# Redesigning a Nanobody Against a Streptomyces Peptidase Inhibitor, One Step at a Time

The target is a peptidase inhibitor from Streptomyces.

Target sequence: MKRKLALATGALSLSVTALVGFGPTAQADNGACPANSFCLFQHDNYEGGRAVFTKTTRHLGDHKFSNGVKVGDNASSMINNMGKAVALYEHGDCTGKHYNAAKESSDRDFSNNGFDNIASCLVVS

Starting nanobody, numbered straight along the chain: DVQLQASGGGSVQAGGSLRLSCVASQNIFRFHAMGWYRQVPGSQRERVALIDNGGTDYAGSVEGRFTISRDNAKNSIYLQMNNLKPEDSAVYYCRAIRRGVYWGQGTQVTVSS

Predicted complex (target, then binder):
Amino acid sequence: MKRKLALATGALSLSVTALVGFGPTAQADNGACPANSFCLFQHDNYEGGRAVFTKTTRHLGDHKFSNGVKVGDNASSMINNMGKAVALYEHGDCTGKHYNAAKESSDRDFSNNGFDNIASCLVVS
Amino acid sequence: DVQLQASGGGSVQAGGSLRLSCVASQNIFRFHAMGWYRQVPGSQRERVALIDNGGTDYAGSVEGRFTISRDNAKNSIYLQMNNLKPEDSAVYYCRAIRRGVYWGQGTQVTVSS
Repeated sequence: MKRKLALATGALSLSVTALVGFGPTAQADNGACPANSFCLFQHDNYEGGRAVFTKTTRHLGDHKFSNGVKVGDNASSMINNMGKAVALYEHGDCTGKHYNAAKESSDRDFSNNGFDNIASCLVVS
Repeated sequence: DVQLQASGGGSVQAGGSLRLSCVASQNIFRFHAMGWYRQVPGSQRERVALIDNGGTDYAGSVEGRFTISRDNAKNSIYLQMNNLKPEDSAVYYCRAIRRGVYWGQGTQVTVSS
């Protein structure tokens, strides 16, 4: 006498597709500082409005951060992603007190160097 | 591209400790800064701690209780959280800065009374 095999009438074949290579990711750039650029930020810690420069720029009071605030006398942090040093000056004609931003450098708080809310000119070496 | 993987969240009673970790996909010495932020639902993210080559910075509400550190060999930063309080309950995010601002996914910290 043969044994009957019970056949399951509804075999759901679940094909588990292993998804490989898509882990959680930090999203790139929402405006920190592009390559080969010098950036000024309104607030400490690279926060607030941003202004992006690629060349010597006088009279920063005629420029605005991304949020519409005047740049001159209102910058508190910087990123220098240029391969060149950048000098910041107190006055729009690039005179007065100055600050040297080495190539590939950053400063999260200009007040640590006595330069908070001072920059009104930048000179790319 | 920069990827940040945050971990180490969980539930703890008040006065307890947790250690958060954030692993970067790149050498972290190339970043201008890294740090920890936290967010409670309905509020903006707030800075908790930041580390760069010039040192560390802490929010006043966590100073003396939290310590940020980094290990370049492991491409990681850490947040040691001691003497936790219910008001420290939040989603904690790792942040890094170089060309862009990069965020990890959040890790939940829950501190019960």

Every structure here is computed, and every outcome is a predicted change in binding, not a measured one.

## Step 1: R95Q and R98L

Both mutations fall in CDR3. The binder's R95 only grazes the target's N45 and Y46, while R98 makes a hydrogen bond to the target's N81 through its backbone. Should the R95Q + R98L variant be considered a downgrade from the incumbent?

Prediction: No, it is essentially a lateral move, so the starting design stays the incumbent. In the model, Q95 has no lasting contact with the target, L98 only brushes N81, and the pose shifts. Since R98 worked through its backbone, its charged side chain may have mattered little.

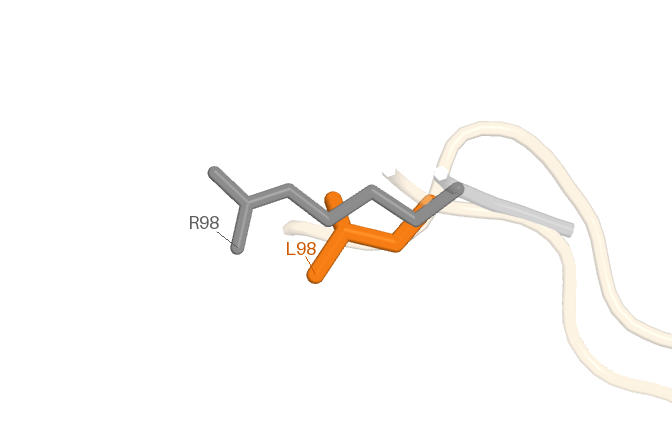
Close-up of R98L, with the old side chain in gray and the new one in orange; no target residue, which would be blue, is close enough to be drawn. These views use one predicted model apiece and draw its polar contacts as dashes; the text counts only contacts that most of the models share.

## Step 2: I97L and V101L

These are two greasy-for-greasy swaps in CDR3. The binder's I97 rests against the target's Y46, and V101 sits against A32 in a target loop. Is I97L + V101L an upgrade over the incumbent for binding?

Prediction: No, it's a sideways move, and neither mutation is kept. L97 now reaches the target's A32 and I79 as well as Y46, while L101 trades A32 for G31 as the pose shifts. All four side chains are aliphatic and similar in size, which probably explains the small predicted effect.

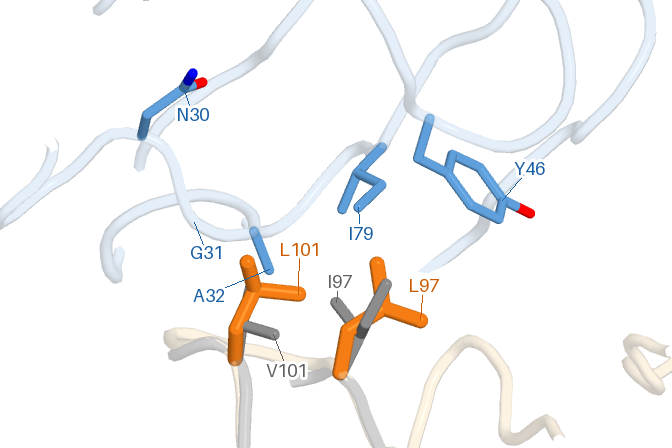
Close-up of I97L and V101L, the old binder laid onto the new pose, with the target's N30, G31, A32, Y46 and I79.

## Step 3: L50Y and D57E

Now CDR2. The binder's L50 packs against the target's N45, and D57 lightly touches N45 and R108. What happens to binding in the L50Y + D57E variant?

Prediction: It likely goes down, and the incumbent stands. The model offers no dependable pose, so the new contacts can't be read. D57E keeps its negative charge; tyrosine is much bulkier than leucine and may not fit at position 50, though the pair was not separated.

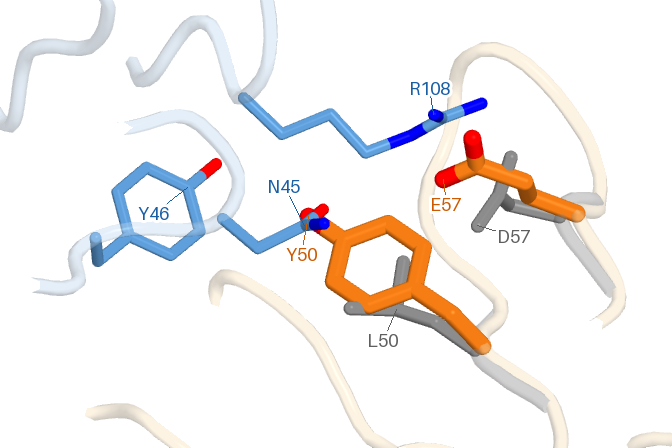
Close-up of L50Y and D57E, the variant laid onto the earlier design's pose, with the target's N45, Y46 and R108.

## Step 4: L50T and I97G

L50, against the target's N45, becomes a smaller, more polar threonine. I97, against the target's Y46, loses its side chain altogether. Does L50T + I97G damage binding to the target?

Prediction: It does; binding is expected to suffer badly, and neither mutation is kept. Again the modelled pose is too uncertain to describe. Glycine has no side chain to lay against Y46, so lost greasy contact is a likely contributor, but the two mutations share the blame.

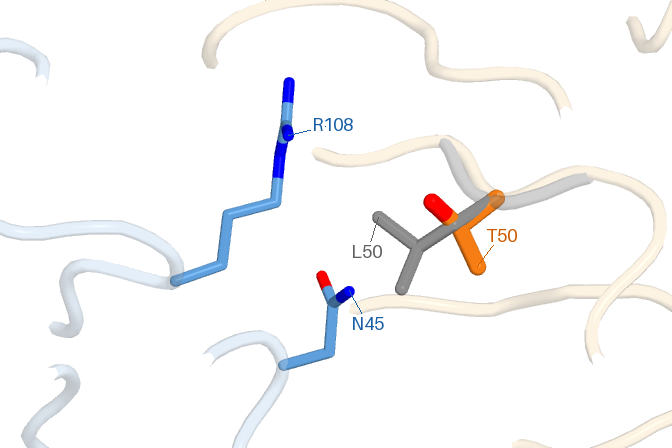
Close-up of L50T, the variant laid onto the earlier design's pose, with the target's N45 and R108.

## Step 5: H32F and A33G

In CDR1, the binder's H32 packs against I79 and S106 on the target's strands and hydrogen-bonds to N81 and S106. Its neighbor A33 just touches the target's Y46. Is this a worse binder after H32F + A33G than the incumbent is?

Prediction: Yes, it is expected to bind worse, so H32 and A33 remain. No new contacts can be assigned with confidence. Phenylalanine keeps an aromatic ring but cannot form histidine's side-chain hydrogen bonds, which may be part of the cost.

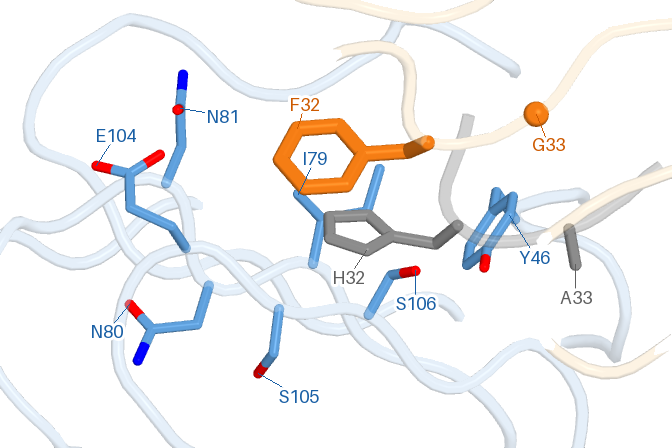
Close-up of H32F and A33G, with the target's Y46, I79, N80, N81, E104, S105 and S106.

## Step 6: D52W and D57W

Two CDR2 aspartates become tryptophan. The binder's D52 forms a salt bridge with the target's R108 and packs against it; D57 skims N45 and R108. Would the D52W + D57W variant count as a downgrade from the incumbent?

Prediction: Yes, a downgrade, and both aspartates stay. The model does not settle on a trustworthy pose. Tryptophan is large and uncharged, so it cannot replace the salt bridge to R108, a plausible reason for the predicted loss.

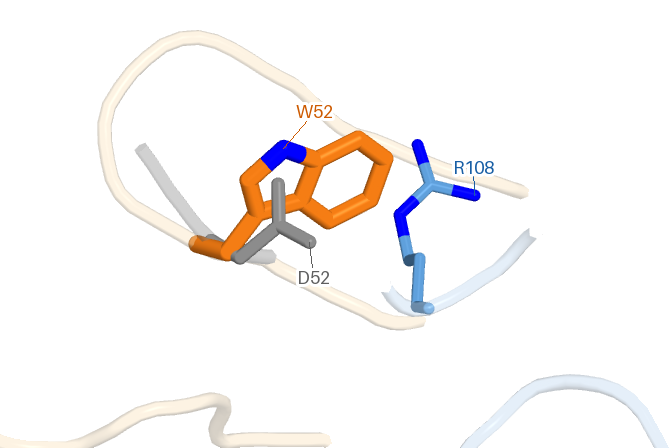
Close-up of D52W, the variant laid onto the earlier design's pose, with the target's R108.

## Step 7: H32Y and D52E

This pair revisits two positions more gently. H32, bonded to the target's N81 and S106, becomes another polar aromatic residue; D52, paired with R108, becomes another acid. Is H32Y + D52E an upgrade over the incumbent for binding?

Prediction: No, it's a large downgrade, and the incumbent is unchanged. The variant's contacts cannot be resolved. Glutamate keeps the negative charge, so charge alone doesn't explain the result; differences in side-chain size may matter at either position.

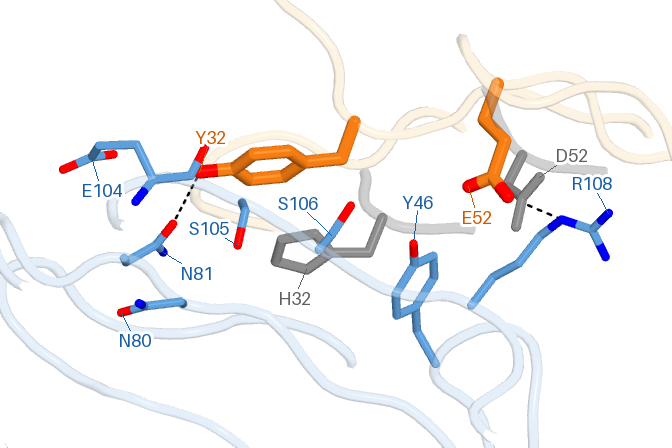
Close-up of H32Y and D52E, with the target's Y46, N80, N81, E104, S105, S106 and R108.

## Step 8: L50N and Y102F

L50, still resting on the target's N45, becomes asparagine. At the end of CDR3, Y102 has no lasting contact with the target and loses its hydroxyl. What happens to binding in the L50N + Y102F variant?

Prediction: It likely goes down, and neither mutation is adopted. There is no reliable pose from which to read contacts. Swapping a greasy side chain for a polar one at position 50 may be unfavorable, though Y102F could also contribute.

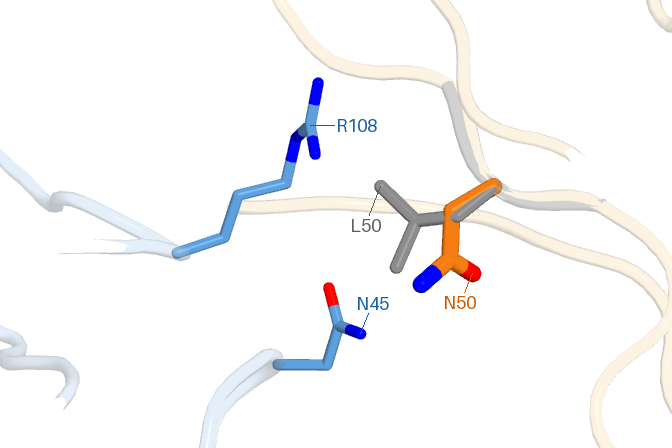
Close-up of L50N, the variant laid onto the earlier design's pose, with the target's N45 and R108.

## Step 9: G54Q and V101F

G54, in CDR2, has no lasting contact with the target. V101, in CDR3, packs against the target's A32. One gains a long polar side chain, the other an aromatic ring. Does G54Q + V101F damage binding to the target?

Prediction: It doesn't; binding is predicted to improve by a large margin, and both mutations carry forward. F101 now covers the target's G31, A32 and Y46, while Q54 lightly touches S106 and R108. The pose shifts, and R99 gains a backbone-to-backbone hydrogen bond with A32. Phenylalanine's larger greasy surface probably helps, although Q54 arrived with it.

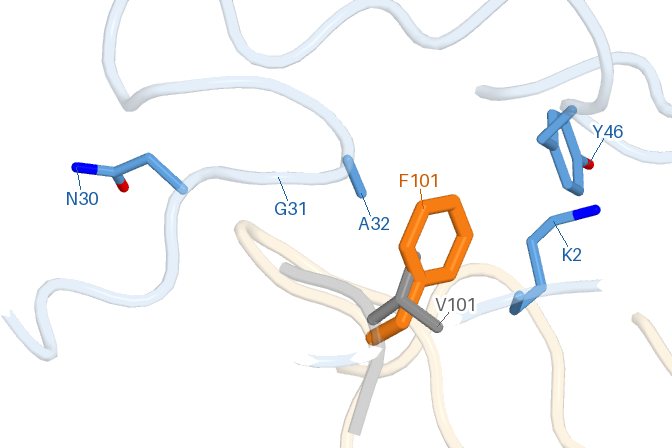
Close-up of V101F, with the target's K2, N30, G31, A32 and Y46.

## Step 10: R99K and F101L

The binder's R99 pairs backbone to backbone with the target's A32 and C33 and packs against A35. The newly added F101 spans G31, A32 and Y46. Is this a worse binder after R99K + F101L than the incumbent is?

Prediction: Yes, it is expected to bind far worse, so R99 and F101 stay. K99 keeps C33 and A35 but loses the bond with A32; L101 loses Y46. Y37 gains a hydrogen bond to the target's E47, evidently not enough to compensate. Losing the aromatic ring is a likely factor.

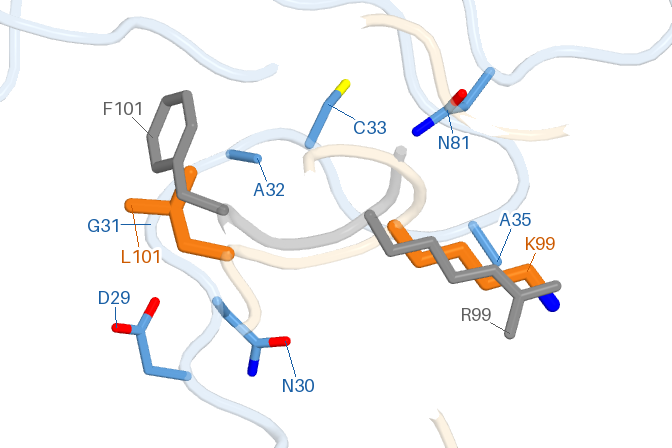
Close-up of R99K and F101L, with the target's D29, N30, G31, A32, C33, A35 and N81.

## Step 11: L50V and R99Y

By now L50 only grazes the target's N45 and R108. R99 still pairs with A32 and C33 and packs against A35. Should the L50V + R99Y variant be considered a downgrade from the incumbent?

Prediction: No, an upgrade, and both mutations carry forward. Y99 keeps its backbone pairing with C33 and packs against A35 and N81, while V50 lightly touches N45. As the pose shifts, Q54's side chain hydrogen-bonds to the target's D107 and to the backbone of R108. Tyrosine's aromatic surface may suit this spot, but L50V isn't isolated.

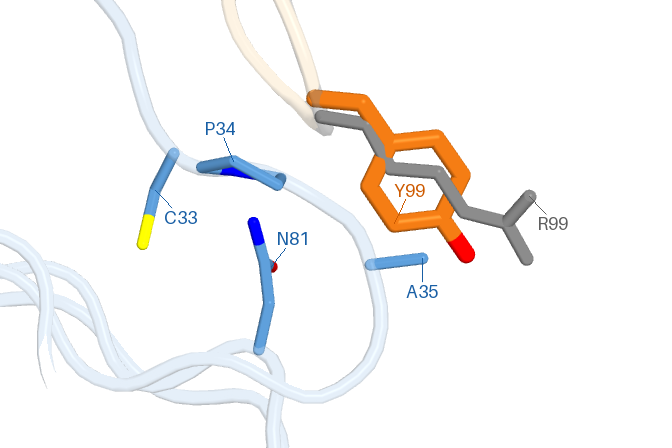
Close-up of R99Y, the old binder laid onto the new pose, with the target's C33, P34, A35 and N81.

## Step 12: R98Y and F101V

R98 still bonds to the target's N81 through its backbone. F101 pairs backbone to backbone with D29 and packs against D29, G31, A32 and Y46. Is R98Y + F101V an upgrade over the incumbent for binding?

Prediction: No, it's a large downgrade, and both residues stay. V101 keeps G31 and A32 but loses D29 and Y46. Y98 only skims A32, C33 and N81, and Q54 loses D107. New hydrogen bonds from H32, Y37 and Q54 don't rescue the prediction. The smaller side chain at 101 probably covers too little.

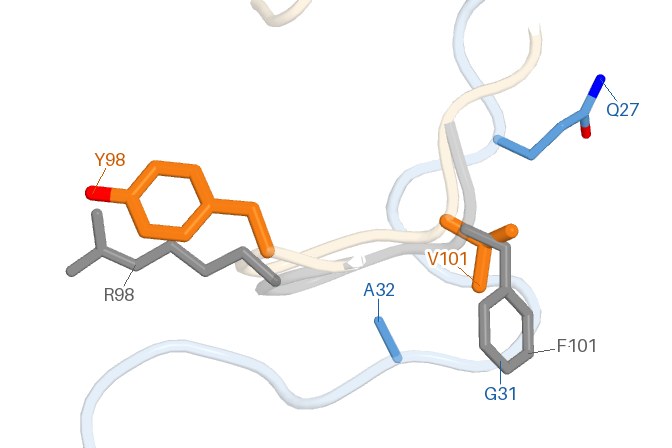
Close-up of R98Y and F101V, the old binder laid onto the new pose, with the target's Q27, G31 and A32.

## Step 13: D52P and T56V

Back in CDR2, D52 holds its salt bridge with the target's R108, and T56 hydrogen-bonds to R108 through its backbone. What happens to binding in the D52P + T56V variant?

Prediction: It likely drops sharply, and the incumbent stands. P52 and V56 now only brush R108, and the shifted pose costs Q54 its bonds to D107 and R108. H32 gains one to S106. Proline carries no charge to pair with R108, a likely part of the loss.

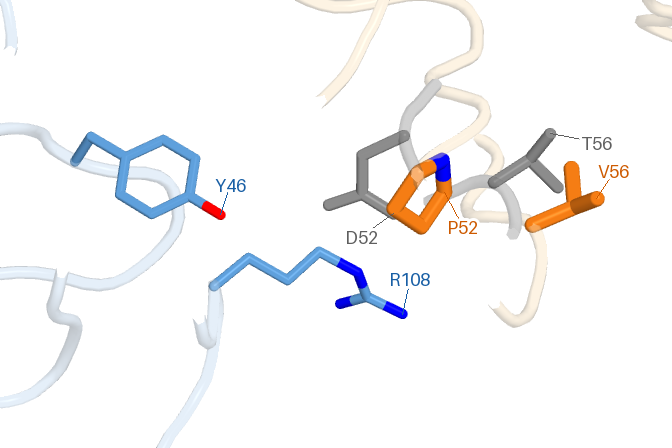
Close-up of D52P and T56V, with the target's Y46 and R108.

## Step 14: D57T and G100E

D57 touches the target's N45 and R108 only lightly, and G100, in CDR3, skims D29 and A32. One acid is removed and another introduced elsewhere. Does D57T + G100E damage binding to the target?

Prediction: It doesn't; binding is predicted to improve, and both mutations carry forward. T57 packs against R108, E100 brushes N30, G31 and A32, and F101 now pairs with N30 through its backbone. Closer contact at R108 may help, but the contacts don't show which mutation matters more.

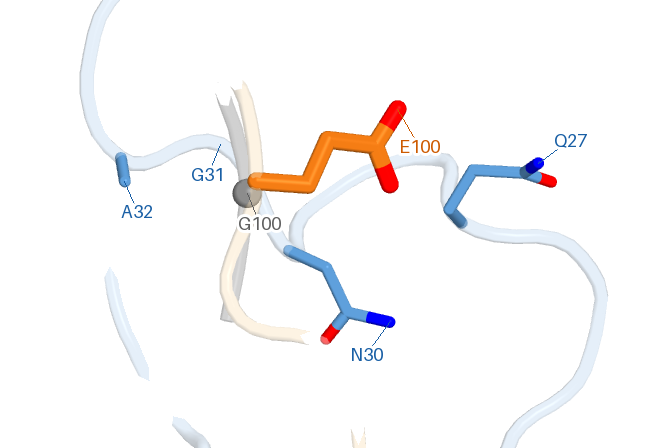
Close-up of G100E, the old binder laid onto the new pose, with the target's Q27, N30, G31 and A32.

## Step 15: F101Y and E100A

E100 lightly touches the target's N30, G31 and A32. F101 pairs with N30 and packs against G31, A32 and Y46. Is this a worse binder after F101Y + E100A than the incumbent is?

Prediction: Yes, it is expected to bind worse, so E100 and F101 stay. Y101 packs against N30 and G31, and its side chain hydrogen-bonds to the backbone of Y46; A100 only grazes A32. Y99 loses its pairing with A32. Tyrosine's added polarity may suit this greasy contact less well.

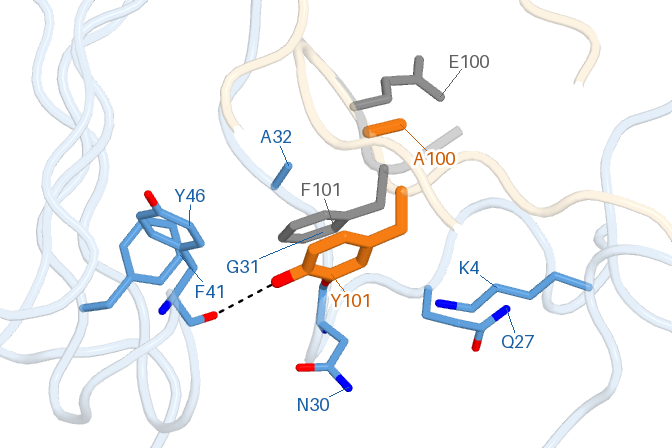
Close-up of F101Y and E100A, with the target's K4, Q27, N30, G31, A32, F41 and Y46.

## Step 16: I97F and Y99L

I97 packs against the target's Y46. Y99 pairs with A32 and C33 and packs against A35 and N81. The mutations add an aromatic ring at one position and remove one at the other. Would the I97F + Y99L variant be a downgrade from the incumbent?

Prediction: Yes, a severe one, and neither mutation is kept. The modelled pose is too unsure to name new contacts. Phenylalanine may be too bulky at 97, but losing tyrosine at 99 could matter just as much.

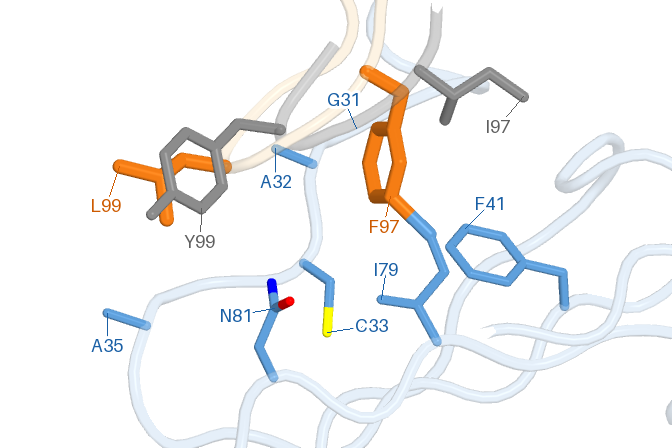
Close-up of I97F and Y99L, with the target's G31, A32, C33, A35, F41, I79 and N81.

## Step 17: Q54R and Y99Q

Q54 hydrogen-bonds to the target's D107, while Y99 holds A32, C33, A35 and N81. Is Q54R + Y99Q an upgrade over the incumbent for binding?

Prediction: No, it's a downgrade, and the incumbent survives. R54 does form a salt bridge with D107, and Q99 keeps its backbone pairing, but Q99 packs against P34 and A35 rather than N81. Losing the aromatic ring at 99 may outweigh the new charge pair.

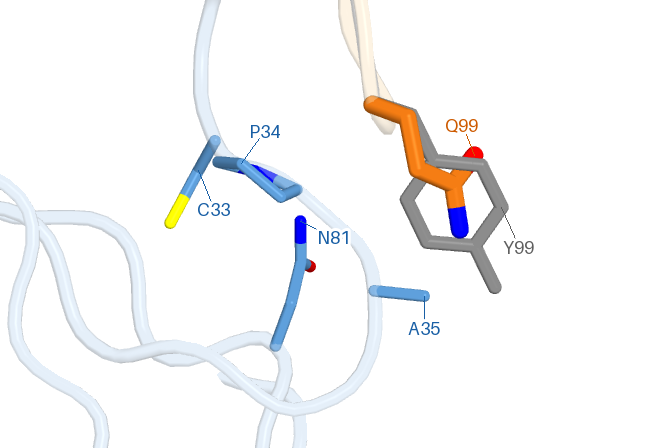
Close-up of Y99Q, with the target's C33, P34, A35 and N81.

## The overall best

The best design is the incumbent set in step 14, carrying L50V, G54Q, D57T, R99Y, G100E and V101F. It is predicted to bind far better than the start.

Best nanobody sequence: DVQLQASGGGSVQAGGSLRLSCVASQNIFRFHAMGWYRQVPGSQRERVAVIDNQGTTYAGSVEGRFTISRDNAKNSIYLQMNNLKPEDSAVYYCRAIRYEFYWGQGTQVTVSS

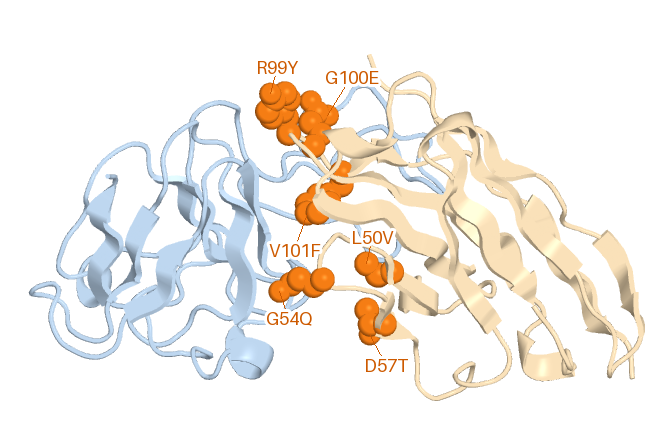
The whole complex, with the target in pale blue, the binder in pale orange, and the side chains that differ from the start as orange spheres.

## What this target wants from a binder

The predictions favor a CDR3 that lies along the target's 30–35 loop and reaches Y46. Position 101 wants phenylalanine: leucine, valine and tyrosine all fall behind it, each alongside another mutation. Position 99 favors tyrosine, whose backbone pairs with the loop while its ring packs against A35 and N81. Position 97 suits a mid-sized aliphatic residue; leucine is tolerated, whereas the variants with glycine or phenylalanine fare far worse.

Around the target's R108, the predictions favor keeping aspartate at 52. Glutamate, tryptophan and proline all accompany losses, so negative charge alone seems insufficient. Threonine at 57 and glutamine at 54 belong to the best design, and a salt bridge from arginine at 54 doesn't rescue its variant. In CDR1, histidine at 32 looks worth keeping, since both aromatic replacements appear in weaker variants.

Position 50 accepts valine, while tyrosine, threonine and asparagine all come with losses. What to avoid, then, is shrinking or adding polarity to the greasy contacts in CDR3, and disturbing D52. Because every step changed two residues, these are leanings, not isolated effects.